Fitting a minibinder to oligoribonuclease

How does a small protein grip a surface that mixes greasy side chains with charged ones? Covering the former is favorable, but burying a charge strips away its water, and something has to compensate. That was the problem posed by this site on oligoribonuclease. Every structure and every change in binding described here was computed, and none was measured.

The target sequence was: MQQPLVWVDLEMTGLDPERHHIVEIAVIVTDGALEREQEGPDLVVTAPAGALEAMDPVVVRMHEASGLIGEIRAATLTVGQAESQVLRFLTEHVPDSRSAPLAGNSVHADRAFLRRHMPELEAYVHYRNVDVSTIKELARRWYPEAFEDAPAKDDGHRALADIRASIQELRYYRRSVFR

The starting binder, a helical protein of 94 residues, was: NEELEEEFRAEIRALIEYLAALDGVDDYEEFSEDLDELMAEFFENHADDDDYEEEADEMFDDFFKKYRGYADFASRLATVFKAIFKDFIEELNQ

In the starting model, the binder's first helix laid Y18 against target L15, V58, V59 and M62. Its fourth helix ran from target K136 and K153 to target R61, which paired with binder E11 and D87.

The first design was D72E/S75D/R76L, and with these mutations the target was predicted to find the binder a far looser partner. All three lay in the fourth helix. D72 had formed salt bridges with target K136 and K153, S75 had hydrogen-bonded to the K153 backbone, and R76 had grazed target D155, H157 and D162. The variant could not be placed reliably. Adding an acid and removing a base near those aspartates may have been costly, but no mutation could be singled out.

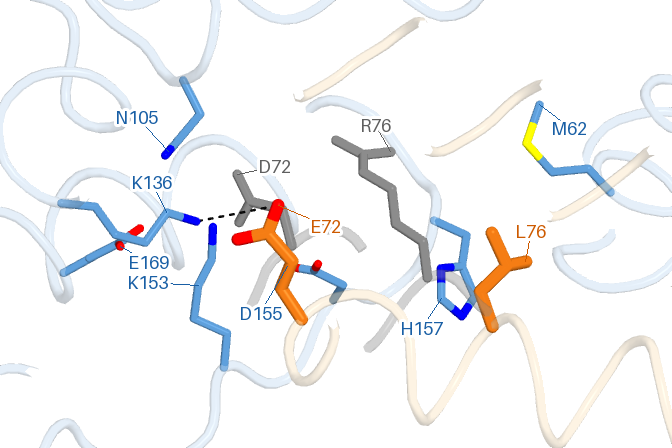
D72E and R76L are shown near target K136, K153, D155 and H157, with old side chains in gray, new ones in orange and target residues in blue. Only one of the repeated predictions is pictured each time, with dashes for its possible hydrogen bonds; only those that persist from model to model count as bonds in the text.

As a result of S75N, predicted affinity was neither appreciably gained nor lost. The serine's hydrogen bond to the target K153 backbone gave way to glancing contacts with A152, K153 and D155, which suggested that this particular bond was dispensable. Serine was retained.

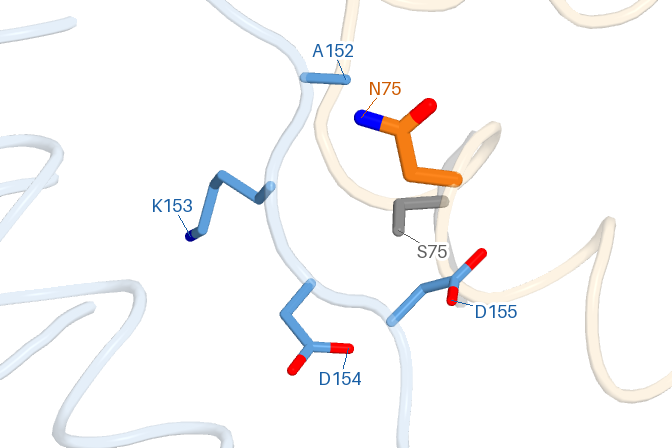
S75N is shown beside target A152, K153, D154 and D155.

Swapped into the parent sequence, meaning the best design up to that point, M59A boosted modelled binding. This position lay in the binder's third helix, and neither methionine nor alanine made lasting contact with the target, so the contacts offered no explanation. The mutation was carried forward.

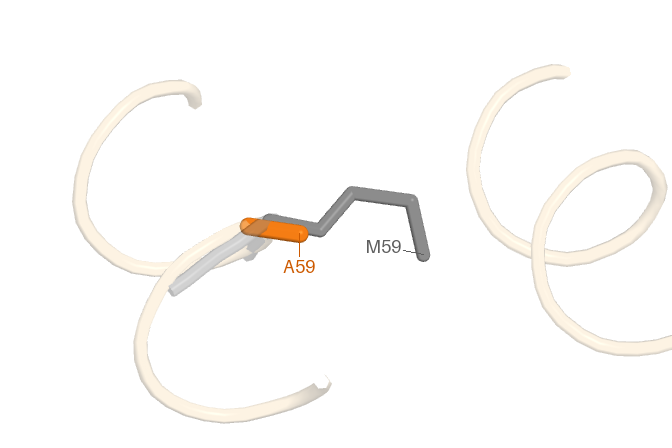
M59A is shown, with no target residue near enough to draw.

The A78K/T79Q/A83Y variant was expected to bind more strongly. In the fourth helix, T79 and A83 had only brushed target A65. Now Q79 rested against target A65 and H157, while Y83 lay against R61, E64 and A65 and hydrogen-bonded to E64. Position 78 had no persistent contact before or after. Nearby, binder S75 gained a hydrogen bond to target H157, and binder R76 settled onto target M62. The longer side chains plausibly spanned a gap, although their shares were not separated. All three mutations joined the parent sequence.

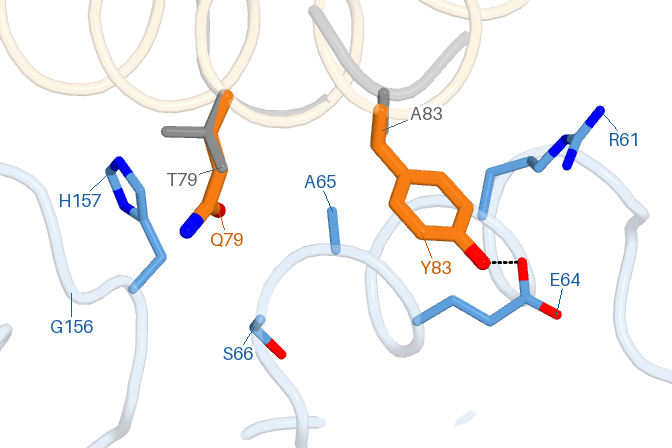
T79Q and A83Y are shown with target R61, E64, A65 and H157.

The E11R/L19P/R68L design was computed to associate far less readily than the parent sequence. Binder E11 had formed a salt bridge with target R61, while L19 had skimmed target M62 and loop residue R68 had skimmed target E148, D149 and A150. No trustworthy arrangement emerged for the variant. Arginine facing arginine could repel, and a proline, lacking a backbone amide hydrogen, could disrupt the first helix. The design was dropped.

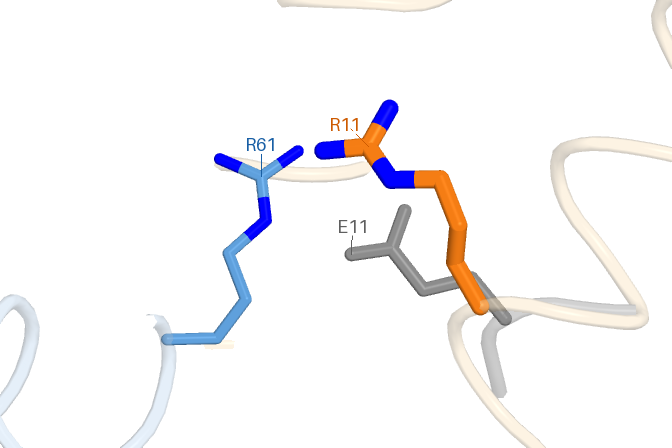
E11R is shown near target R61, with the variant laid onto the earlier design's pose.

With L22K/M39A/R68K/I84L built in, the target was predicted to find the binder a tighter partner. Where R68 had made only slight contact, K68 lay against target E148 and hydrogen-bonded to its backbone. K22, in the first helix, still leaned on target L15, as lysine's hydrocarbon stem allows. L84 kept the fourth helix's contact with target R61, and position 39, in the second helix, remained out of steady contact.

Elsewhere, binder L15 reached target M62, Q79 reached target S66, and S75 traded its bond to the target K153 backbone for one to D155. Binder Y70 let go of target R140 and F147. The gain belonged to the whole set, and all four mutations were kept.

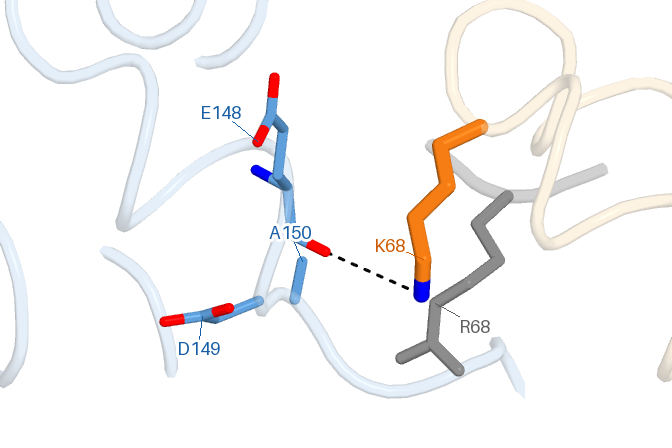
R68K is shown beside target E148, D149 and A150.

L84N resulted in essentially no gain or loss of computed affinity. Asparagine lay against target R61 as leucine had, although the hydrogen bonds from binder K68 to target E148 and from binder Y83 to target E64 disappeared. Position 84 apparently did not need to be hydrophobic next to a charged partner. The parent sequence stayed as it was.

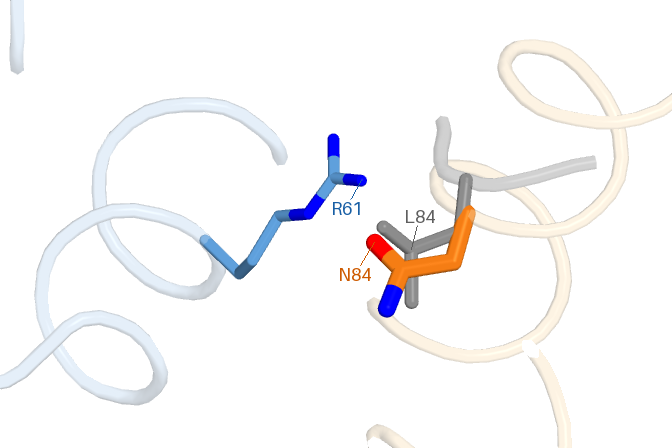
L84N is shown next to target R61.

Introduced into the parent sequence, L15M/Y18V/D72Y severely impaired predicted binding. Binder L15 had sat against target V58 and M62, which methionine scarcely reached. Valine kept only target M62 from the patch that Y18 had covered. Y72 lay on target K153, but the aspartate's salt bridges to K136 and K153 were gone. Hydrophobic cover and charge pairing thus suffered together, and either could have explained the result. None of these mutations was kept.

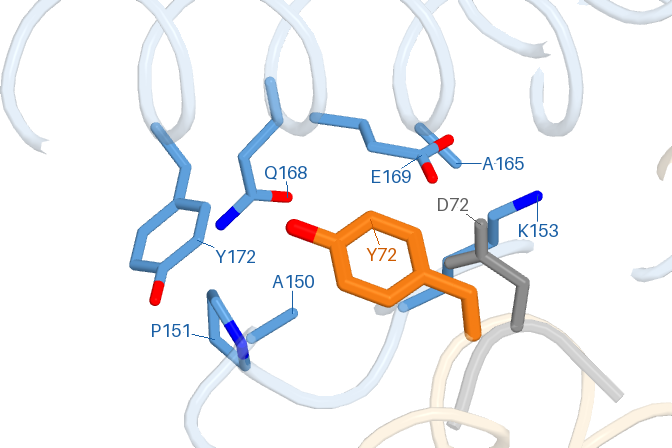
D72Y is shown near target K153, E169 and Y172, with the old binder laid onto the new pose.

The G69H variant was expected to bind about as strongly as the parent sequence. This loop glycine had grazed target F147, whereas histidine leaned on target R140. A new contact evidently did not guarantee a benefit, and glycine stayed.

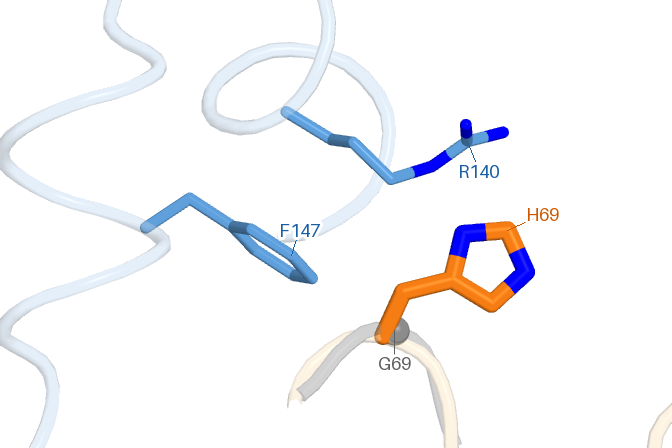
G69H is shown with target R140 and F147.

The A14Y/Y18V/S75H design was modelled as associating far less readily. In the first helix, A14 had only brushed target V58, while Y14 reached target L15, D56 and V58. V18 kept most of the tyrosine's partners but lost target V59. H75 made no lasting contact, where serine had hydrogen-bonded to target D155 and the G156 backbone. The binder shifted, and its E11 lost target R61 and came near the like charge of target D56. Added bulk may have displaced an interface that already fitted, and the design was set aside.

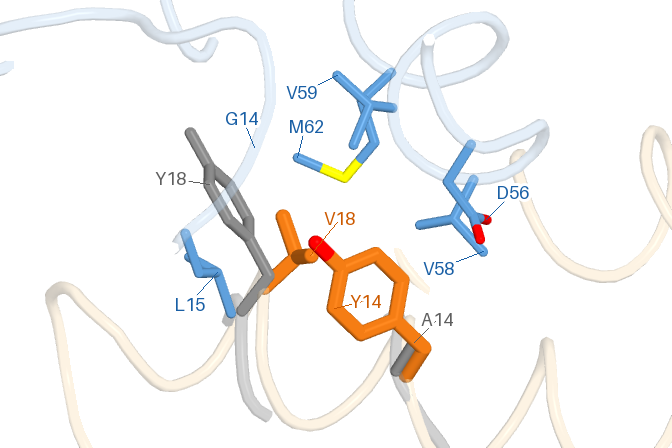
Y18V and A14Y are shown with target L15, D56, V58, V59 and M62, with the old binder laid onto the new pose.

Once L15T/K22V/K68L was engineered in, the target was predicted to find the binder a much looser partner. Threonine lost target M62 and hardly met V58. V22 still touched target L15, and L68 still lay against target E148, but without the backbone hydrogen bond. Binder L19 picked up target M62, apparently without making up the difference. Thinner hydrophobic contact at position 15 and the missing loop bond were both reasonable suspects. The parent sequence was retained.

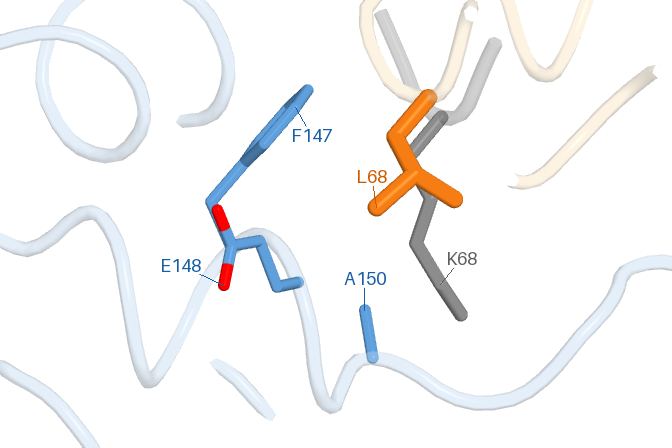
K68L is shown beside target F147, E148 and A150.

As a result of E11R/A21R/D72E/R76Y, a great deal of computed affinity was lost. Binder R11 lay on target P57 and V58 in place of the salt bridge to R61, and R21 pressed on target L15, which alanine had only grazed. E72 paired with target K153 but no longer with K136. Y76 touched target M62, A65 and H157 and hydrogen-bonded to the M62 backbone, but gave up the arginine's salt bridge to the target's own E11. The binder also shifted. The new contacts seemed a poor exchange for the original charge pairs, and the design was discarded.

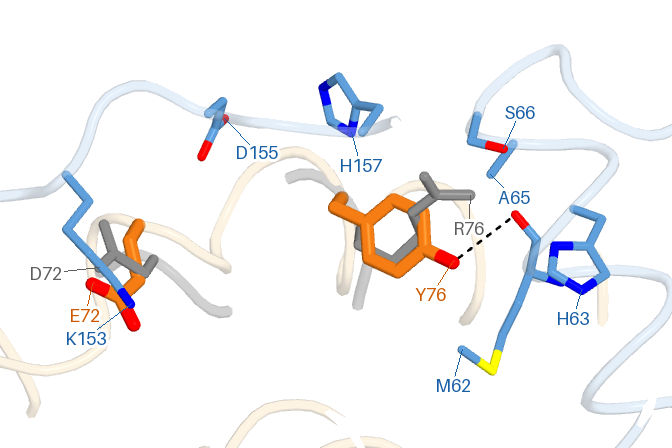
R76Y and D72E are shown with target M62, A65, K153 and H157, with the old binder laid onto the new pose.

Placed alone in the parent sequence, Y18M sharply impaired modelled binding. Methionine retained target L15 and V58 and added D56, but lost V59 and M62. Here the effect could be assigned to one residue. A flexible chain presumably could not cover this patch as a broad aromatic ring did, a reading consistent with both designs containing Y18V. Tyrosine stayed.

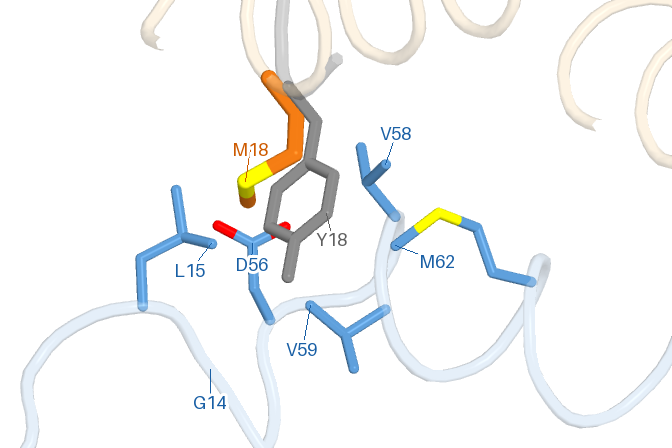
Y18M is shown among target L15, D56, V58, V59 and M62.

The A14S/D87S/F88V variant was predicted to bind about as strongly as the parent sequence. S14 skimmed target V58 just as alanine had. Near the end of the fourth helix, S87 lost the salt bridge to target R61, and V88 lost the phenylalanine's faint contact with it. That bridge appeared expendable, perhaps because binder E11 also paired with R61. These mutations were not adopted.

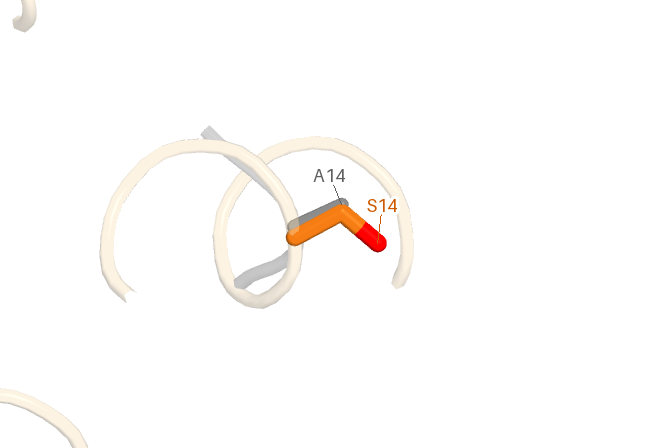
A14S is shown, with no target residue close enough to appear.

The K22Y/K68S/V80R design was computed to associate much less readily. K22 had rested on target L15, K68 had bonded to the target E148 backbone, and V80, in the fourth helix, had nestled against target M62 and A65. The variant gave no dependable complex to inspect. A long, charged arginine probably suited the valine's small hydrophobic seat poorly, though the other mutations may have contributed. The parent sequence stood.

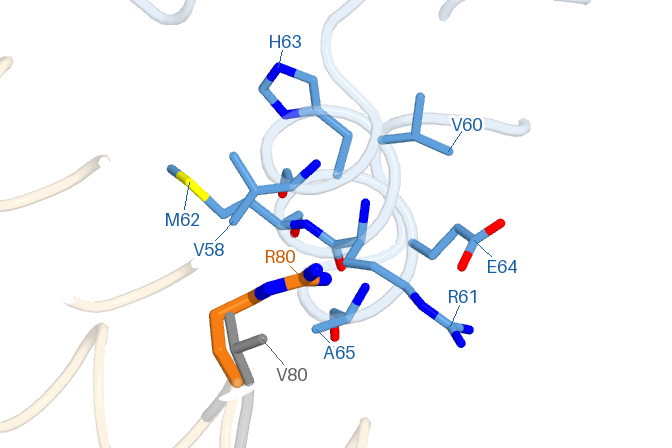
V80R is shown near target R61, M62 and A65, with the variant laid onto the earlier design's pose.

The best design overall therefore carried L22K/M39A/M59A/R68K/A78K/T79Q/A83Y/I84L. It was predicted to bind far better than the starting binder, with a confidently modelled interface.

Its sequence was: NEELEEEFRAEIRALIEYLAAKDGVDDYEEFSEDLDELAAEFFENHADDDDYEEEADEAFDDFFKKYKGYADFASRLKQVFKYLFKDFIEELNQ

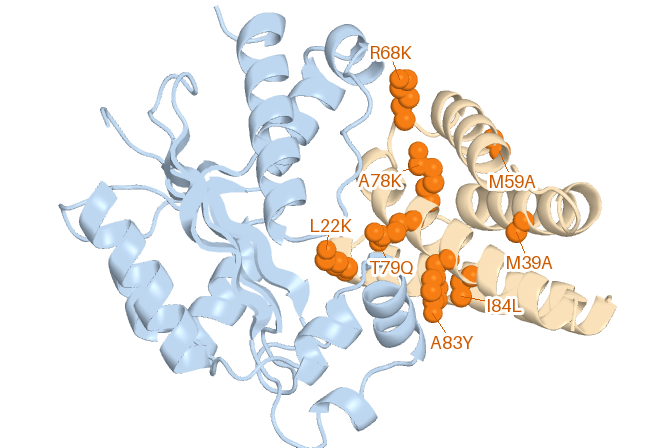
The whole final complex is shown with the target in pale blue, the binder in pale orange and the side chains that differ from the start as orange spheres.

So what did this target want? On the binder's first helix, the predictions favored hydrophobic cover for target L15, V58, V59 and M62, most clearly from the aromatic Y18, with leucine beside it at position 15. On the fourth helix, they favored a compact V80 and the longer, hydrogen-bonding Q79 and Y83, reaching target H157 and E64. Around these, the preferred design paired binder E11 with target R61, D72 with target K136 and K153, and R76 with target E11, while S75 and K68 hydrogen-bonded to the target. Apart from Y18, these preferences rested on mutations made in groups.

The predictions tolerated asparagine at binder positions 75 and 84, histidine at 69, and the joint substitution of 14, 87 and 88. They disfavored designs that thinned the hydrophobic cover, put proline in the first helix, placed a charge at position 80, or gave up the charge pairs at 11, 72 and 76, even when new contacts appeared in exchange.